The starting design is an antibody Fv set against a SWIM-type domain-containing protein from Actinomycetes, mainly through its heavy-chain loops.

Starting design: VH: EVQLVESGGGLVQPGGSLRLSCAASGFEVSVFWMNWVRQAPGKGLEWVGEIKDGHKEGTTHYAESVKGRFTISRDDSKNSLYLQMNSLKTEDTAVYYCARHPPSTRRKGGRKIISSPWGQGTTVTVSS VL: DIVMTQTPLSLSVTPGQPASISCKSSQSLQTKGGRNVLNWVLQKPGQSPQRLIYESSNRFSGVPDRFSGSGSGTDFTLKISRVEAEDVGVYYCMQTRHPKTFGQGTKLEIK

Target: MKIRFIRVLGIRARSPVVLAAANDYLVHWQPRDGWTCNCSPDTYPDCPHIPAVESLLDPKVTHTTNQ

Predicted starting complex, target first:
């Protein structure tokens, strides 16, 4: 799986966001919505793109110290 | 919180043009799929069109009744969605709503769909 | 286009009684992954539409559990186990293939 980070602004930033391309799919995180992916649930009933992107990030990007 | 506010509605003559705006807060419009839906007076809901996220190059889809006359666009710098309406007809008279296509999120135990509210609507009247 | 047909178009219900709304599609709404791309939406008088049910049977967050959806393929049902005064409005089914289409709506009133 090819992963390209487009934008990474951690939880302490003014506008926190993670935006990444995983193959042809857009993976996104923000505090209010959590993690999202635009892959089809028919092709991927269990989305593999979100965990792959999340595994490449330091947990402090999306979590506070009280996790 | 996710908020959508439509504006730009008004009275216009048949054959005229009008541009509707939808200002978003609480999320980036370029990251999600966005829709326009309309409701003629005393009638039901009718889907107008959709714009995909920017990773899909902002691909658009339209209802047959508006294809060729209406164009959906967005401006990321203003976090806003637009509906350009040309060659307006009396049957285009309606309240126009914008809405975010509900995104899916991953939680422990599987996929969930995030609820997304609709805007309050803006009224377009096409009349002689 | 996929035509969505709702029955009844109007429903008058005594508070506390159940209500049932049917939605039929001209084509199957079941995807090859087994999902049904059928949603239910409520529009209360003078308000914007609000989402009730996604993928035929799943309630959106904040929707009371007296609302339930069922069905598959071309036949779908929304049930309200005990109608309350706040449930008054017009209920739409909507399919999400392109082009997206709505049913005609079912107006729910209190007797």

Numbering is sequential along each chain. Heavy-chain CDR-H1 and CDR-H2 cover the target strands bearing R7, L19, L26 and H28, while CDR-H3 runs past target D33 to T36 toward helical I50. Light-chain CDR-L1 meets a target loop at P41 and D42. All structures and binding effects here are computed, not measured.

## Step 1: Heavy-chain 27 and 104

Heavy-chain F27 grazes target Q30, and S104 brushes target W35, T36 and C37. What does F27->H + S104->R do?

Prediction: Computed binding goes up sharply, making this the reference, the design that further edits build on. R104 pairs backbones with target C37, lies against C37, C39 and P41, and hydrogen-bonds to the backbones of S40, Y44 and P45. H27 makes no lasting contact, so arginine is the likelier contributor, though the edits are not separated.

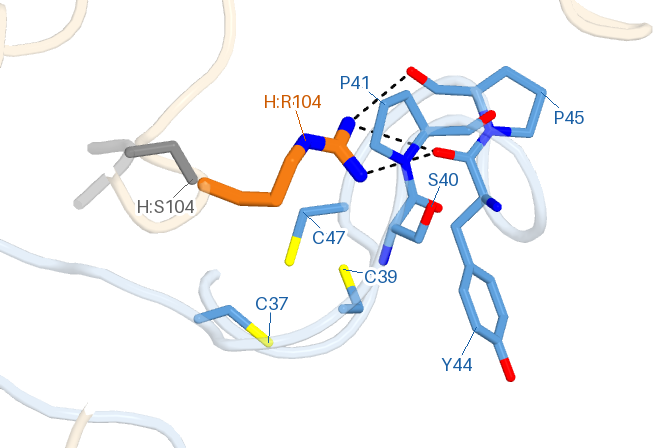
Heavy-chain S104->R (old side chain gray, new orange) beside target C37, P41 and Y44 (blue). Here and below, any dashes link polar atoms that lie close in one sampled model; the description keeps to bonds found in a majority of the models.

## Step 2: Heavy-chain 32, 104 and 106

Heavy-chain F32 touches target H28, R104 grips the loop after target C37, and R106 salt-bridges target E54. How does F32->Y + R104->K + R106->K fare?

Prediction: It ranks far lower, with no reliable placement on the target. Lysine keeps the charge but may not reproduce arginine's spread of hydrogen bonds.

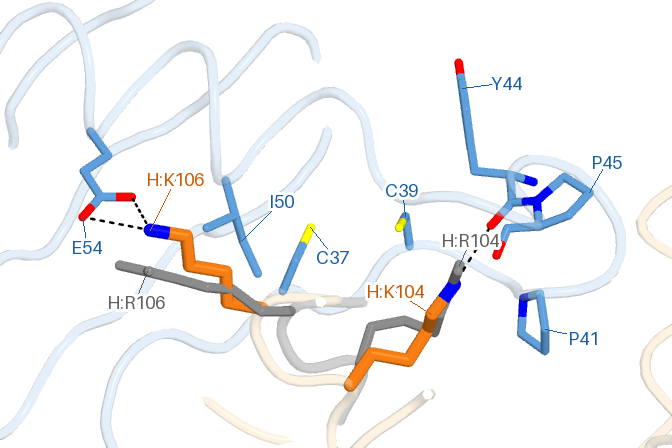
Heavy-chain R104->K + R106->K with target C37, Y44 and E54.

## Step 3: Heavy-chain 53, light-chain 55

Heavy-chain D53 rests on target L26 and hydrogen-bonds to N38; light-chain E55 skims target P41. What follows from D53->W + E55->W?

Prediction: The pair is predicted to be very damaging. Neither tryptophan engages firmly, and heavy-chain H55 loses its packing on target D24 and L26, suggesting crowding around CDR-H2.

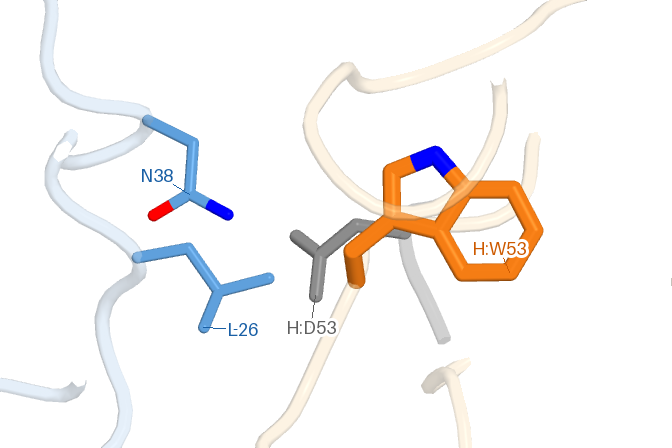
Heavy-chain D53->W with target L26 and N38.

## Step 4: Heavy-chain 28 and 100

Heavy-chain E28 and R100 form salt bridges with target R7 and D33, respectively. What about E28->V + R100->K?

Prediction: Computed binding goes down steeply. Neither replacement holds a target contact. Valine has no charge, and lysine may lack the necessary reach.

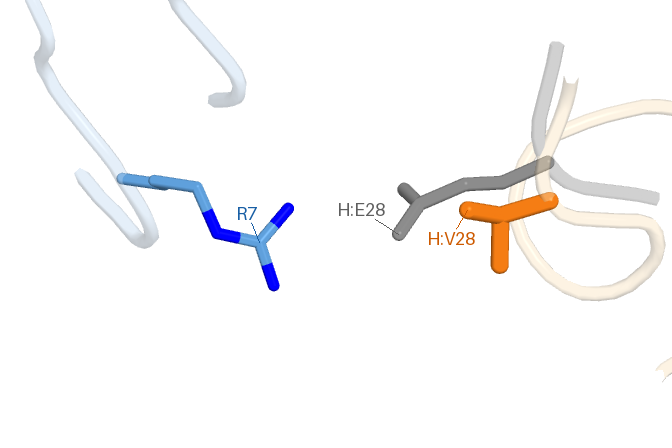
Heavy-chain E28->V with target R7.

## Step 5: Heavy-chain 28 and 103

Heavy-chain E28 pairs with target R7, and P103 sits on target T36. Where does E28->D + P103->Y rank?

Prediction: It ranks much lower, and its position on the target is uncertain. Losing proline's rigidity might unsettle CDR-H3, but there are no contacts to confirm this.

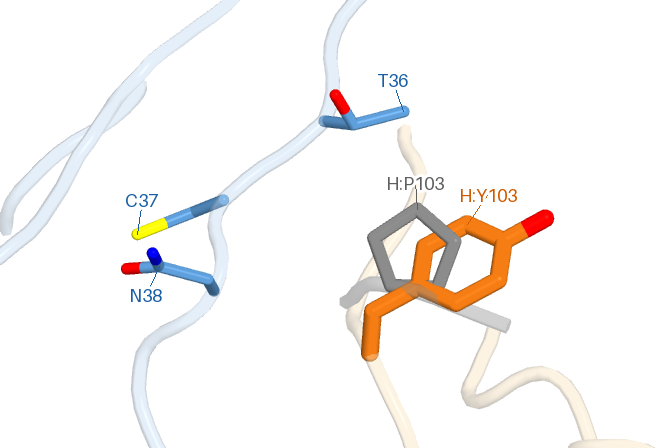
Heavy-chain P103->Y with target T36, C37 and N38.

## Step 6: Heavy-chain 33, 104 and 106

Heavy-chain W33 touches target N38, R104 holds the target loop, and R106 pairs with target E54. What does W33->Q + R104->Q + R106->Y do?

Prediction: The combination is predicted to be harmful. The antibody shifts, Q33 disengages, and Y106 meets target D46, C47 and I50. Q104 bonds only to the target C39 backbone, probably a poorer anchor.

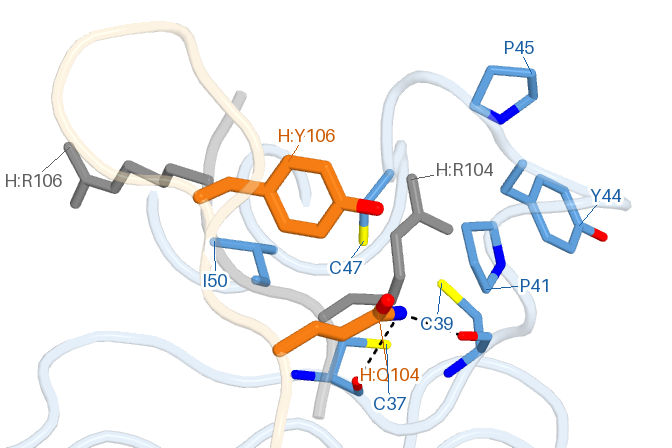
Heavy-chain R104->Q + R106->Y with target C39, C47 and I50.

## Step 7: Heavy-chain 105 and 106, light-chain 97

Heavy-chain T105 hydrogen-bonds to the target W35 backbone; heavy-chain R106 and light-chain R97 salt-bridge target E54 and D42. How does T105->N + R106->Y + R97->G compare?

Prediction: It is predicted to destabilize the complex greatly. No dependable arrangement emerges, so the cause is unclear, though removing positive charges opposite acidic residues may contribute.

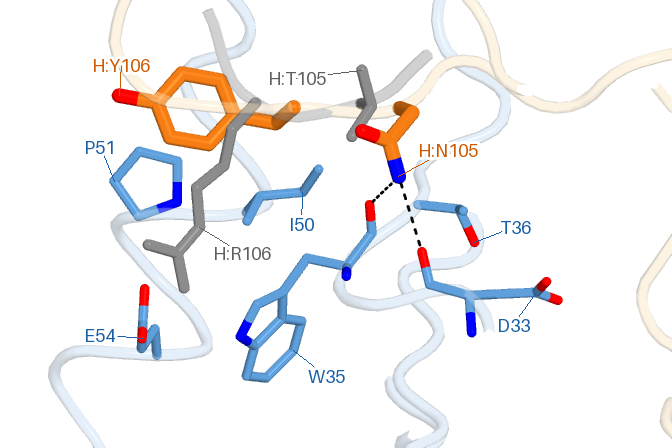
Heavy-chain T105->N + R106->Y with target W35, I50 and E54.

## Step 8: Heavy-chain 53 and 103

Heavy-chain D53 contacts target L26 and N38, while P103 lies against target T36. What comes of D53->N + P103->N?

Prediction: The edits are predicted to be strongly harmful. N53 moves to target D24, and N103 gains a hydrogen bond to target T36. However, CDR-H1 loses contacts with target R7, L19 and H28, which may outweigh the gains.

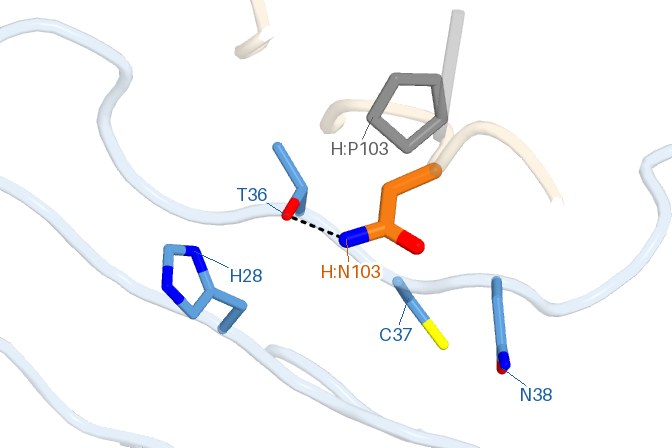
Heavy-chain P103->N with target T36, C37 and N38.

## Step 9: Heavy-chain 31

Heavy-chain V31 nestles against target L19 and H28, its backbone bonding to N38. What does V31->W do?

Prediction: Computed binding goes down. W31 keeps those contacts and adds target R7 and V17, but light-chain T31 and R35 lose interactions with target P41. The bulky ring may tilt the antibody.

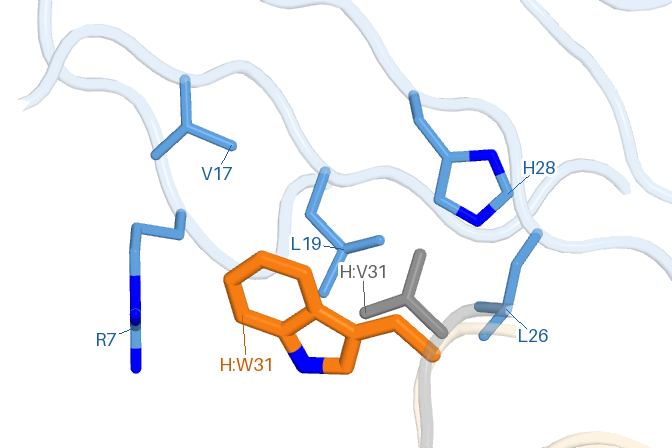
Heavy-chain V31->W with target R7, V17, L19 and H28.

## Step 10: Heavy-chain 104

Heavy-chain R104 hydrogen-bonds to the target backbone at C37, S40, Y44 and P45. How does R104->N fare?

Prediction: It ranks lower. N104 keeps the bonds to target C37 and Y44 but loses those to S40 and P45. Asparagine seems too short to span the loop.

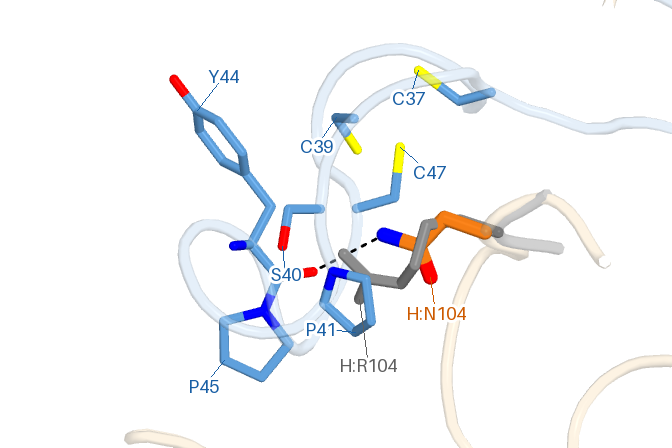
Heavy-chain R104->N with target C37, S40, Y44 and P45.

## Step 11: Heavy-chain 31, 33 and 55

Heavy-chain V31 touches target L19, H28 and N38; W33 also meets target N38; H55 contacts target N23, D24 and L26. What about V31->Y + W33->F + H55->I?

Prediction: The set is predicted to be advantageous and becomes the reference. Y31 adds a hydrogen bond to target R7, while F33 and I55 preserve the packing. Heavy-chain K56 gains a salt bridge to target D24, and E28 loses its bridge to target R7. Tyrosine's hydroxyl and isoleucine's nonpolar surface plausibly suit these strands, but no single edit can be credited.

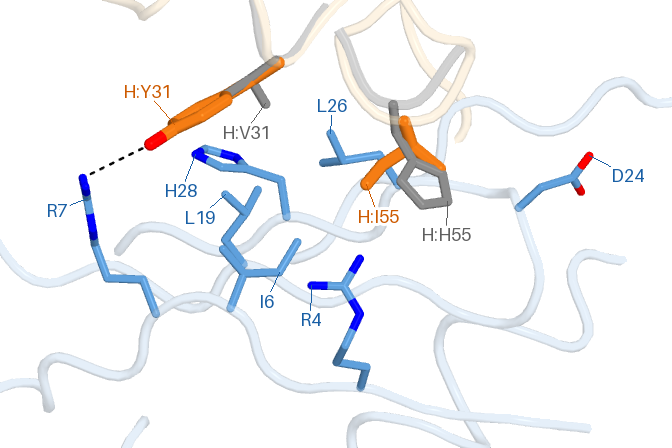
Heavy-chain V31->Y + H55->I with target R7, L19, D24 and L26.

## Step 12: Heavy-chain 104

Heavy-chain R104 now lies along target C39, S40 and P41, bonding to the C37, Y44 and P45 backbones. What follows from R104->Y?

Prediction: This edit is predicted to be severely damaging, and no trustworthy complex results. A rigid, neutral ring probably cannot replace arginine's flexible reach and hydrogen-bond donors.

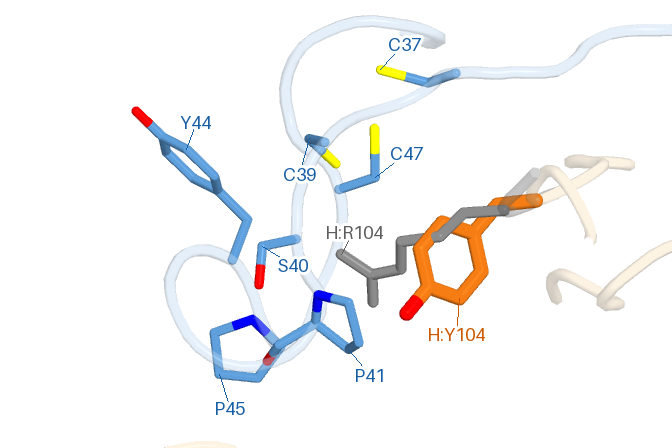
Heavy-chain R104->Y with target C37, P41, Y44 and P45.

## Step 13: Heavy-chain 53, light-chain 37

Heavy-chain D53 engages target L26 and N38; light-chain V37 lightly brushes target P41 and D42. Where does D53->S + V37->L rank?

Prediction: It ranks far lower. L37 settles on target P41, and S53 keeps the bond to target N38 but leaves L26. Heavy-chain I55 and K56 lose contacts with target D24, hinting that aspartate helps position CDR-H2.

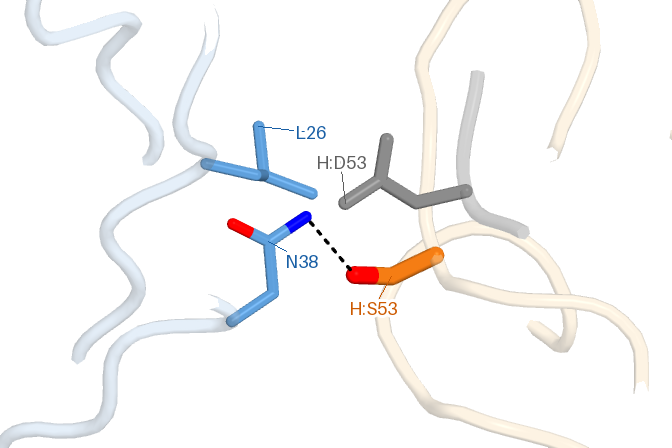
Heavy-chain D53->S with target L26 and N38.

## Step 14: Heavy-chain 31 and 106

Heavy-chain Y31 contacts target R7, L19, H28 and N38, and R106 meets target I50 and E54. What does Y31->T + R106->Y do?

Prediction: The pair is predicted to be tolerated, ranking about level, and the reference stays. T31 retains target H28 and N38; Y106 retains target I50. The salt bridge from heavy-chain E28 to target R7 returns, perhaps offsetting the losses.

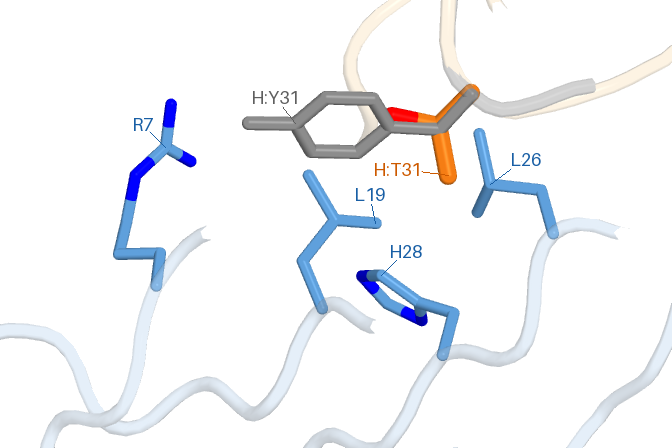
Heavy-chain Y31->T with target R7, L19 and H28.

## Step 15: Light-chain 35

Light-chain R35 lies on target P41 and P45, bonds to the P45 backbone and salt-bridges D46. How does R35->V compare?

Prediction: Computed binding is essentially unchanged, so the reference keeps arginine. V35 touches only target P41. The lost polar contacts may be worth little because water competes for them.

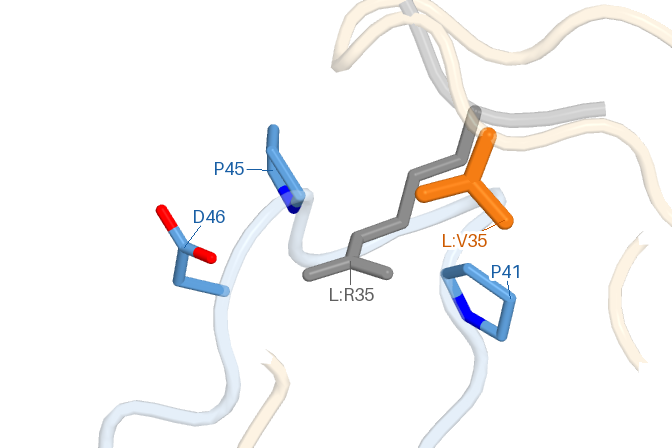
Light-chain R35->V with target P41, P45 and D46.

## Step 16: Heavy-chain 54

Heavy-chain G54, in CDR-H2, has no persistent target contact. What comes of G54->M?

Prediction: The edit is predicted to stabilize the complex and is kept. M54 reaches target I6 and L19, and heavy-chain Y31 gains contact with target L26. Methionine likely covers a nonpolar patch that glycine leaves open.

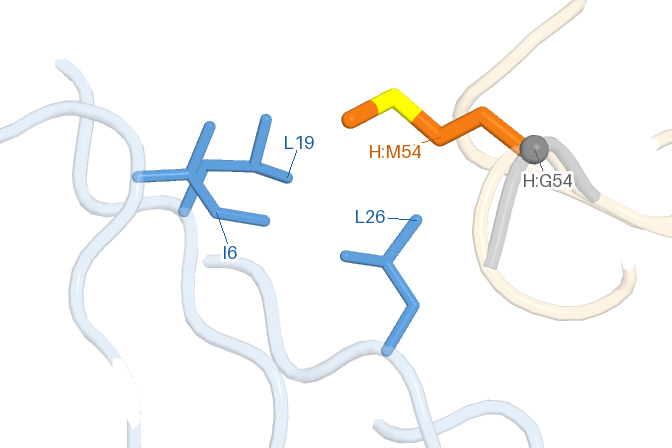
Heavy-chain G54->M with target I6, L19 and L26.

## What the predictions favor

The best design comes from step 16 and ranks far higher than the start. It carries heavy-chain F27->H + V31->Y + W33->F + G54->M + H55->I + S104->R.

Its sequence: VH: EVQLVESGGGLVQPGGSLRLSCAASGHEVSYFFMNWVRQAPGKGLEWVGEIKDMIKEGTTHYAESVKGRFTISRDDSKNSLYLQMNSLKTEDTAVYYCARHPPRTRRKGGRKIISSPWGQGTTVTVSS VL: DIVMTQTPLSLSVTPGQPASISCKSSQSLQTKGGRNVLNWVLQKPGQSPQRLIYESSNRFSGVPDRFSGSGSGTDFTLKISRVEAEDVGVYYCMQTRHPKTFGQGTKLEIK

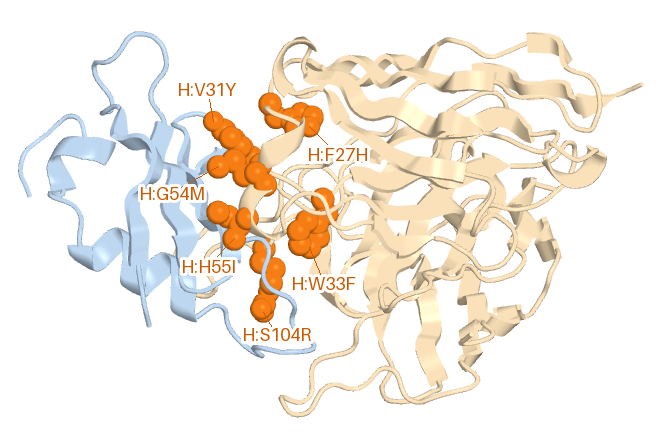
The final complex, with the target pale blue, the binder pale orange and side chains changed from the start as orange spheres.

Above all, the predictions favor arginine at heavy-chain 104, long enough to bond across the backbone of the target loop from S40 to P45. Over the target strands, they favor nonpolar packing by heavy-chain M54, alongside Y31, F33 and I55 as a group. They also support keeping heavy-chain D53 and P103, whose replacements rank far lower, though always in combination with other edits.

Salt bridges appear unequal. Light-chain R35 is replaceable, as is heavy-chain R106 in one pairing, whereas heavy-chain E28 and R100 and light-chain R97 are safer retained. The predictions argue against shorter or aromatic residues at heavy-chain 104, tryptophan at heavy-chain 31, and added local contacts that come at the expense of the rest of the interface.